User: A glutamate with a methionine one helical turn to either side marks this site on the target, a DUF3958 domain-containing protein from Lactobacillales.

The target sequence is MNDQERVKYNRLILENEELTNELNSGKRKIEESIYNLEEDFHRGFQELSSLNDENSRFGGSKTSWLQRNNEEQERAFRQLLRESNEQIALAYKKETKKMDEEREMLYKKRSDIPWD

The starting nanobody is QVQLVESGGSLVQPGGSLRLSCAASGRLSRIKAMGWFRQAPGKEREFVAAIRLVDDSTNYADSAKGRFTLSRDNTKNTVYLQMNSLKPDDTAVYYCAAARTLLLDSSSLLGVYWGQGTQVTVSS

Predicted starting complex, target first:
């Protein structure tokens, strides 16, 4: 009975470690995706700027307004991405802390099982 | 890889009772806790109750204590939420949740599997 109970807690601890590793891997993948999105958006903005520069050579006064609007949109989007990164980091930090606390509880429960 | 199917939601009068069921299927060997959340219109999803599968210990949100009872079928992967003394404030979509953690509570966001939800409406 004590040996079976220890096996149960050893299994729960292992599965906690597996989930913790999966959470860390998931965080890295999301952060990579946001980084790639930011780079794609930056390239798209630079392409729009080049097009607006071409149009201004033909006397388009509205091109200056479009350029300023595009710059405002870029700043807003980059700010949204930064805020998203912060929220994601906070969510993962909170979940990792919970996983650590759960694992400490499991260690304690296992250590309280009498040896024979 | 885990599927959760809720049932039992309906329209009831204030003071009435209702029993919700959640059947789990799929790869359940890593599931450590099951429970219920709810979401009322215009509100965030909130924790209701959870049961730890290792020892059947339960925890309840303050709004559910004394009125709701969470239990589990001994033979399988089904949990029940018995809701008594229902109030209009209990009107919500009730979602079954399953977690790979032992702790399933109001702070649980990641690593949770969700059902599609079942509507509970408490109205006179």
């Amino acid at each position: 009975m004590n040996d079976q109970e220890r096996v149960k807690y050893n299994r729960l601890i292992l599965e906690n470690e597996e989930l913790t590793n999966e959470l860390n891997s998931g965080k890295r993948k999301i952060e990579e995706s946001i980084y790639n999105l930011e780079e794609d958006f930056h390239r798209g903005f630079q392409e729009l700027s080049s097009l607006n520069d071409e149009n201004s050579r033909f006397g388009g006064s509205k091109t200056s307004w479009l350029q300023r609007n595009n710059e405002e949109q870029e700043r807003a989007f980059r700010q949204l991405l930064r805020e998203s990164n912060e929220q994601i980091a906070l969510a993962y930090k909170k979940e990792t802390k919970k996983m650590d606390e759960e694992r400490e509880m499991l260690y304690k429960k296992r250590s309280d099982i009498p040896w024979d | 890889q885990v599927q959760l199917v809720e049932s039992g939601g309906s329209l009831v009068q204030p003071g009435g009772s209702l029993r919700l069921s959640c059947a789990a299927s799929g790869r359940l060997s890593r599931i450590k806790a099951m429970g219920w959340f709810r979401q009322a219109p215009g509100k965030e999803r909130e924790f209701v109750a959870a049961i730890r599968l290792v020892d059947d210990s339960t925890n309840y949100a303050d709004s559910a204590k004394g009125r709701f009872t969470l239990s589990r079928d001994n033979t399988k992967n089904t949990v029940y939420l018995q809701m008594n003394s229902l109030k209009p404030d209990d009107t919500a979509v009730y979602y079954c949740a399953a977690a790979r953690t032992l702790l399933l509570d109001s702070s649980s966001l990641l690593g949770v599997y969700w059902g599609q939800g079942t509507q509970v409406t408490v109205s006179s």

What does the binder face?

Model: That glutamate, Glu102, lies on a helical surface mixing acidic residues, lysines and hydrophobic side chains. The nanobody meets it with all three binding loops, CDR1, CDR2 and CDR3, and numbering runs sequentially along each chain. All structures and effects on binding here are computed predictions, not laboratory measurements.

User: What does Leu102His in CDR3 do?

Model: It is predicted to impair binding severely. The binder's Leu102 rests against target Glu102, Met105 and Leu106, and its backbone hydrogen-bonds to that glutamate. With histidine, no reliable bound arrangement emerges, perhaps because a polar ring suits this largely nonpolar patch poorly.

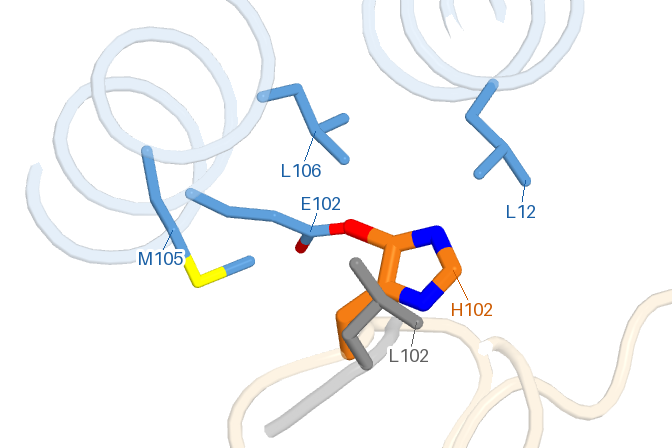
Leu102His is shown with the old side chain gray, the new one orange, and target Leu12, Glu102, Met105 and Leu106 blue. In every panel, a dashed line is a polar contact in that particular model; a bond that most other predictions lack is treated as absent in the text.

User: And Leu102His + Leu103Arg + Val112Ile, all in CDR3?

Model: This design is also predicted to impair binding greatly. In the baseline, binder Leu103 adds its own backbone hydrogen bond to target Glu102, while Val112 has no lasting contact. The mutant cannot be placed with confidence, so the added mutations fail to rescue the histidine.

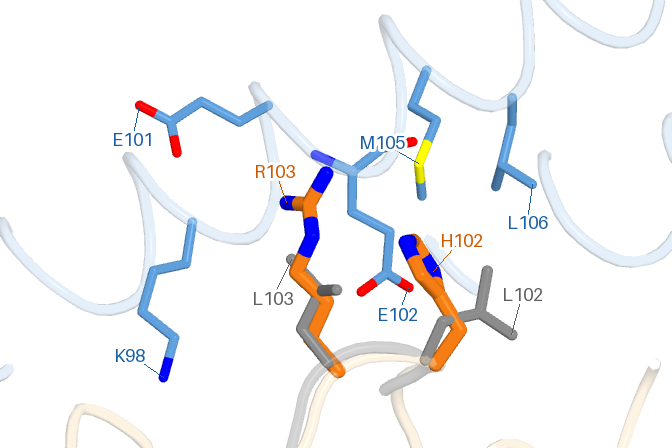
Leu102His + Leu103Arg is overlaid on the earlier pose, near target Glu102, Met105 and Leu106.

User: How does Ser108Asp in CDR3 fare?

Model: It is predicted to improve binding and becomes the baseline. The serine's hydrogen bond to target Lys98 gives way to a salt bridge, which plausibly outweighs repulsion from target Glu95. Binder Leu109 also settles against target Leu23, Ala91 and Tyr92, although binder Ser107 loses a hydrogen bond to Lys98 and binder Leu110 leaves Glu95.

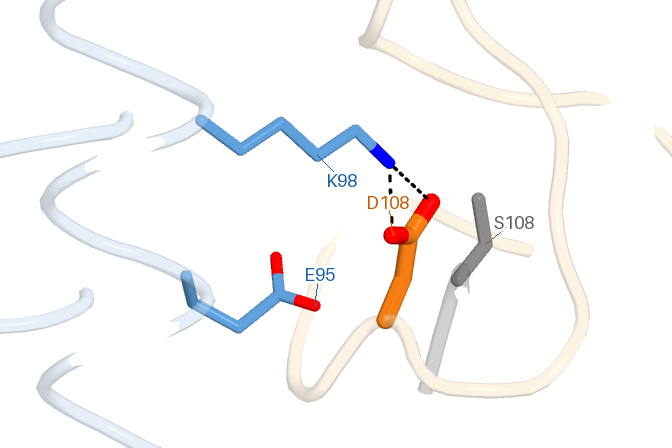
Ser108Asp appears beside target Glu95 and Lys98.

User: What about Arg100Leu in CDR3?

Model: The mutation is predicted to impair binding. Leucine keeps the arginine's contact with target Leu19 but cannot form its salt bridge to Glu22. The nanobody shifts, and its Arg30 abandons target Glu15 and Glu18 for Glu22, suggesting that this acid favors a positive partner.

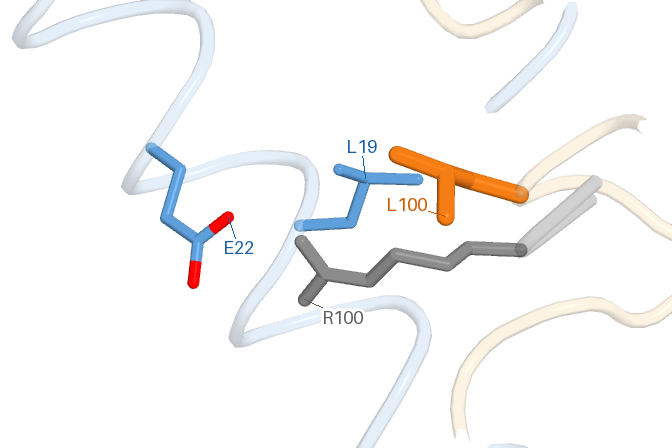
Arg100Leu is drawn with target Leu19 and Glu22.

User: What happens with Ser29Lys in CDR1?

Model: Impaired binding is predicted. Neither side chain makes steady contact with the target. Over in CDR3, Leu109 trades target Leu23, Ala91 and Tyr92 for Lys98, but nothing at the mutated position explains the result.

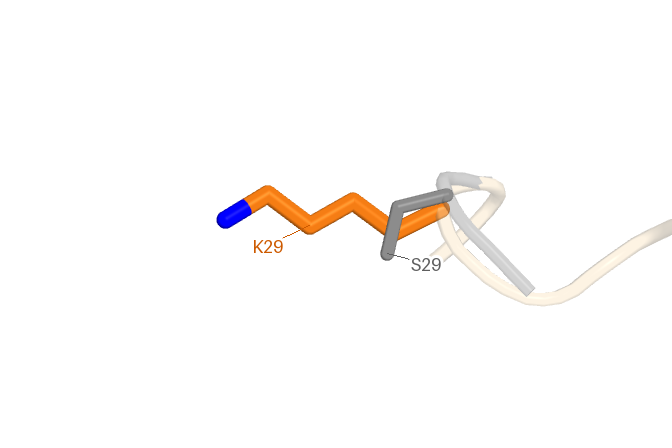
Ser29Lys is shown with no target residue near enough to draw.

User: And Lys32Asn + Thr101Tyr + Asp108Arg, across CDR1 and CDR3?

Model: Together they are predicted to impair binding sharply. Asn32 still touches target Leu12 but lacks the lysine's salt bridge to Glu15. Tyr101 reaches target Leu12, Asn16 and Leu19 and hydrogen-bonds to Glu102, where threonine only grazes the surface. Arg108 reverses the aspartate's situation, pairing with target Glu95 while facing the like charge of Lys98.

The binder shifts, and its Leu102 loses both the backbone bond to target Glu102 and the contact with Leu106. The tyrosine's new contacts apparently cannot offset these losses, though no single mutation can be blamed.

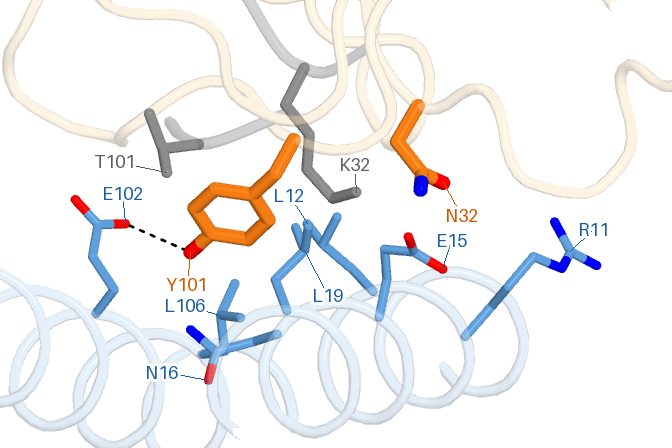
Thr101Tyr + Lys32Asn appears among target Leu12, Glu15, Asn16, Leu19 and Glu102.

User: What does Leu102His do now that Asp108 is present?

Model: It is again predicted to impair binding severely. The baseline leucine lies against target Glu102 and Leu106, its backbone bonded to the glutamate, whereas histidine leaves the complex poorly defined. The preference for leucine thus holds in both backgrounds.

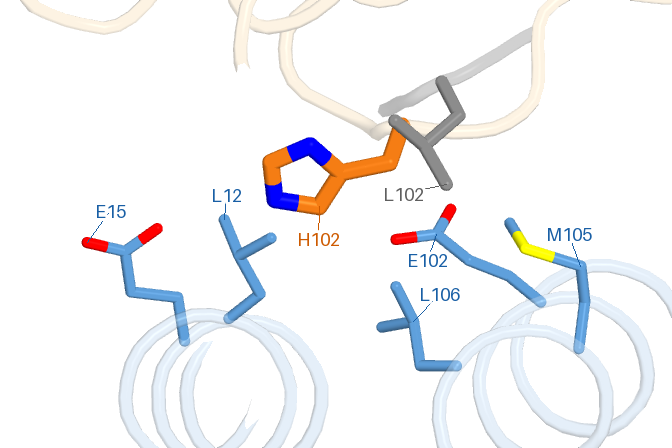
Leu102His is seen with target Leu12, Glu15, Glu102, Met105 and Leu106.

User: How about Arg30Leu in CDR1?

Model: Predicted binding is essentially unchanged, and the baseline keeps arginine. Leucine gives up the salt bridges to target Glu15 and Glu18 and finds no steady partner. CDR2 may compensate, as its Val54 gains a backbone hydrogen bond to target Lys8 and contact with Tyr9, and its Asp55 pairs with target Lys109.

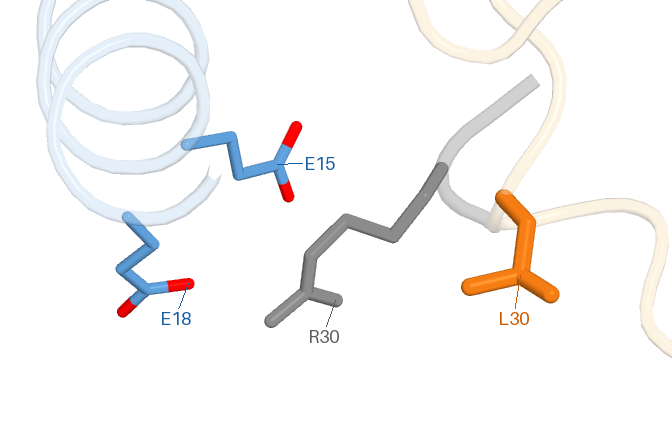
Arg30Leu is drawn beside target Glu15 and Glu18.

User: And Val54Tyr in CDR2?

Model: It is predicted to leave binding about the same, so valine stays. Tyrosine keeps the valine's contacts with target Lys8 and Leu12 and extends to Tyr9 and Lys109. Touching more surface brings no evident benefit here.

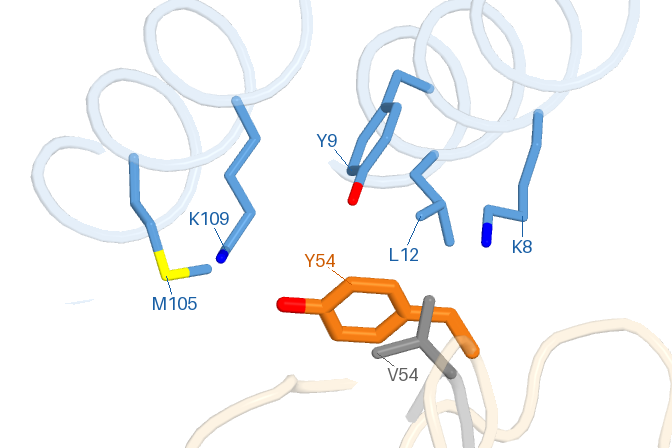
Val54Tyr appears with target Lys8, Tyr9, Leu12 and Lys109.

User: What follows from Leu110Thr in CDR3?

Model: This mutation is predicted to impair binding greatly. Leu110 lies against target Leu19, Glu22 and Leu23, and with threonine the nanobody has no dependable placement. A shorter, more polar side chain probably cannot cover those target leucines.

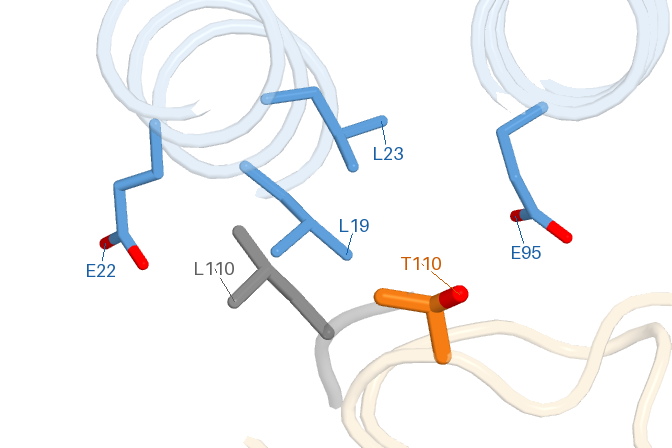
Leu110Thr is superimposed on the earlier pose, beside target Leu19, Glu22, Leu23 and Glu95.

User: What about Val54Ala + Arg100Lys + Leu109Gly?

Model: The combination is predicted to impair binding heavily, with no trustworthy complex. Each mutation shortens a contacting side chain: Val54 meets target Lys8 and Leu12, Arg100 meets target Leu19 and Glu22, and Leu109 meets target Leu23, Ala91, Tyr92 and Glu95. Lost packing and a floppier CDR3 are plausible causes, but their shares cannot be separated.

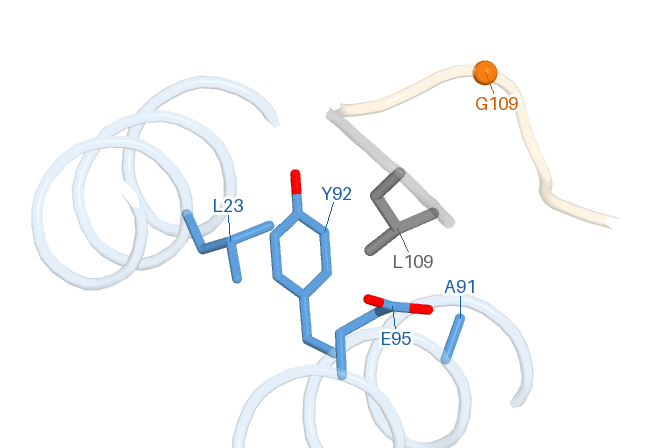
Leu109Gly is laid over the earlier pose, with target Leu23, Ala91, Tyr92 and Glu95.

User: How does Lys32Arg + Thr101Asn + Leu110His do?

Model: Strongly impaired binding is predicted, and the new contacts are too uncertain to describe. In the baseline, Lys32 pairs with target Glu15, Thr101 skims target Leu19, Met99 and Glu102, and Leu110 covers target Leu19 and Leu23. A polar residue at 110 is a reasonable suspect given Leu110Thr, but this design does not isolate it.

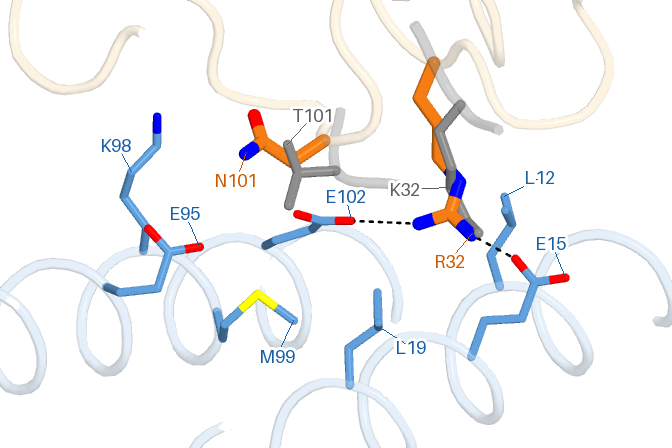
Lys32Arg + Thr101Asn is shown near target Leu12, Glu15, Leu19, Met99 and Glu102.

User: And Thr101Pro + Leu102Phe + Leu109Phe?

Model: These are predicted to impair binding drastically, leaving no convincing docked structure. Proline could distort the loop beside the backbone bond to target Glu102. The phenylalanines may also be too bulky where Leu102 meets target Leu106 and Leu109 meets target Leu23 and Tyr92. Any of them could be responsible.

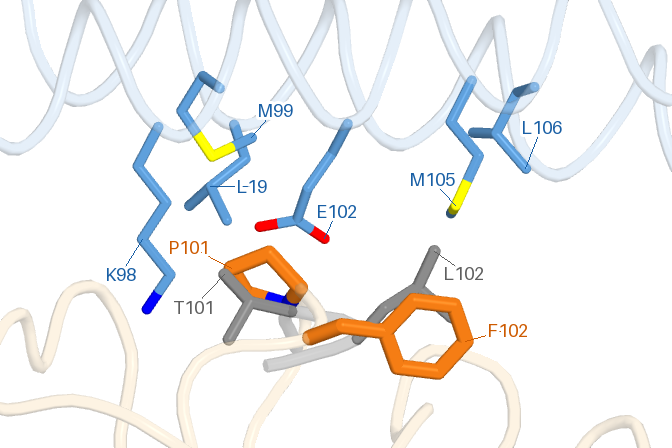
Leu102Phe + Thr101Pro is overlaid on the earlier pose, near target Met99, Glu102, Met105 and Leu106.

User: What does Ser107Asp + Leu109Arg + Leu110Phe in CDR3 do?

Model: It is predicted to improve binding and becomes the baseline. Arg109 leaves the leucine's patch around target Tyr92 and forms salt bridges with Glu95 and Glu102, despite lying against the like-charged Lys98. Phe110 retains target Leu19, Glu22 and Leu23, adds Glu95 and Met99, and hydrogen-bonds to Glu95 through its backbone. Asp107 has no steady contact, where serine brushes target Lys94 and Glu95.

Nearby, binder Asp108 escapes Glu95 and pairs with target Lys94, while binder Ser106 gains a hydrogen bond to Lys98 and binder Asp105 loses its salt bridge there. Better charge matching and broader hydrophobic cover may both contribute, but the credit belongs to the set.

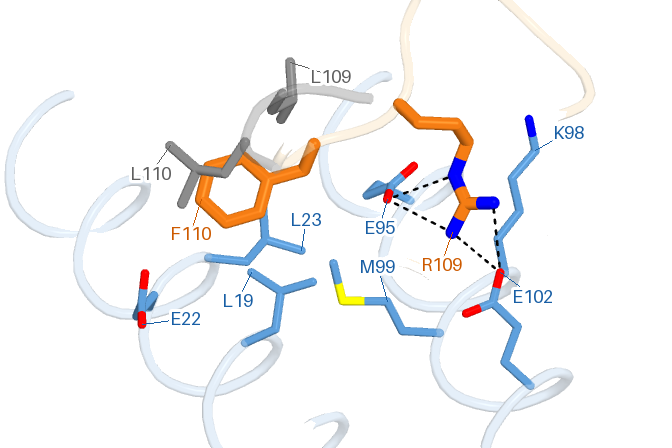
Leu109Arg + Leu110Phe is shown with the old binder laid onto the new pose, among target Leu19, Leu23, Glu95, Lys98, Met99 and Glu102.

User: What about Arg30Ser + Arg109Ser + Phe110Leu?

Model: This design is predicted to impair binding severely and has no reliable placement. The serines cannot reproduce the salt bridges from Arg30 to target Glu15 and Glu18, or from Arg109 to target Glu95 and Glu102, and the ring reaching target Met99 is gone. Leu110 and the loss of Arg30 are each tolerated earlier, so the cause may be position 109 or the combined losses.

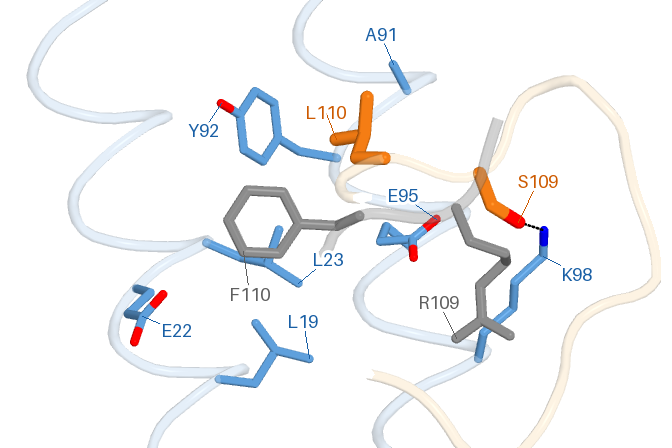
Phe110Leu + Arg109Ser appears with target Leu19, Leu23, Tyr92, Glu95 and Lys98.

User: And Val54Trp + Arg109Leu + Phe110Tyr?

Model: Greatly impaired binding is predicted, with the complex left uncertain. Tryptophan adds bulk where valine meets target Lys8 and Leu12, leucine removes the charge facing target Glu95 and Glu102, and tyrosine may push a hydroxyl toward target Leu19, Leu23 and Met99. Which matters most is unresolved.

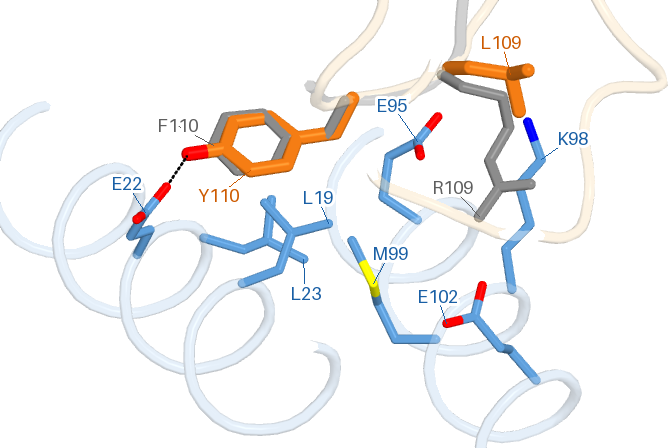
Phe110Tyr + Arg109Leu is drawn with target Leu19, Leu23, Glu95, Met99 and Glu102.

User: Which design is best overall?

Model: The one carrying Ser107Asp + Ser108Asp + Leu109Arg + Leu110Phe. It is predicted to improve binding greatly over the start, although its modelled interface is only moderately confident.

Its sequence is QVQLVESGGSLVQPGGSLRLSCAASGRLSRIKAMGWFRQAPGKEREFVAAIRLVDDSTNYADSAKGRFTLSRDNTKNTVYLQMNSLKPDDTAVYYCAAARTLLLDSDDRFGVYWGQGTQVTVSS

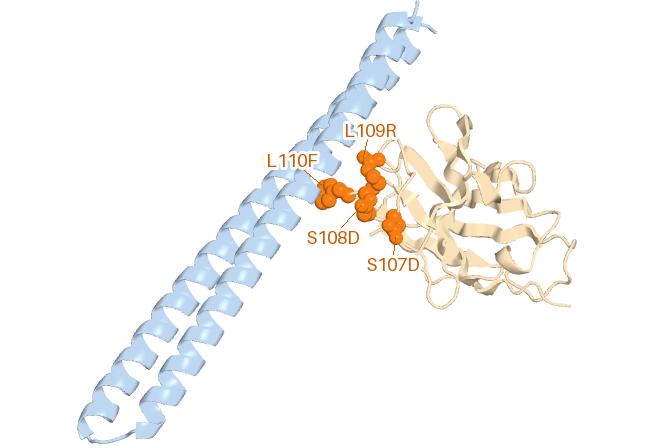
The whole final complex shows the target in pale blue, the binder in pale orange, and side chains that differ from the start as orange spheres.

User: What does this target want from a binder?

Model: The predictions favor an interface carried by CDR3, with hydrophobic anchors among matched charges. They favor leucine at binder position 102, against target Leu106, with the backbone of 102 and 103 bonded to target Glu102. Position 110 suits a sizeable nonpolar side chain over target Leu19 and Leu23, with phenylalanine in the best combination. Arginine is favored at 100 for target Glu22, aspartate at 108 for target Lys94 or Lys98, and, alongside Asp107 and Phe110, arginine at 109 for target Glu95 and Glu102.

Binder Lys32 pairs with target Glu15 but is never changed alone, while positions 30 and 54 each tolerate a substitution without gain. The predictions disfavor histidine at 102, threonine at 110, leucine at 100 and lysine at 29, as well as combinations that strip several packing contacts or salt bridges at once.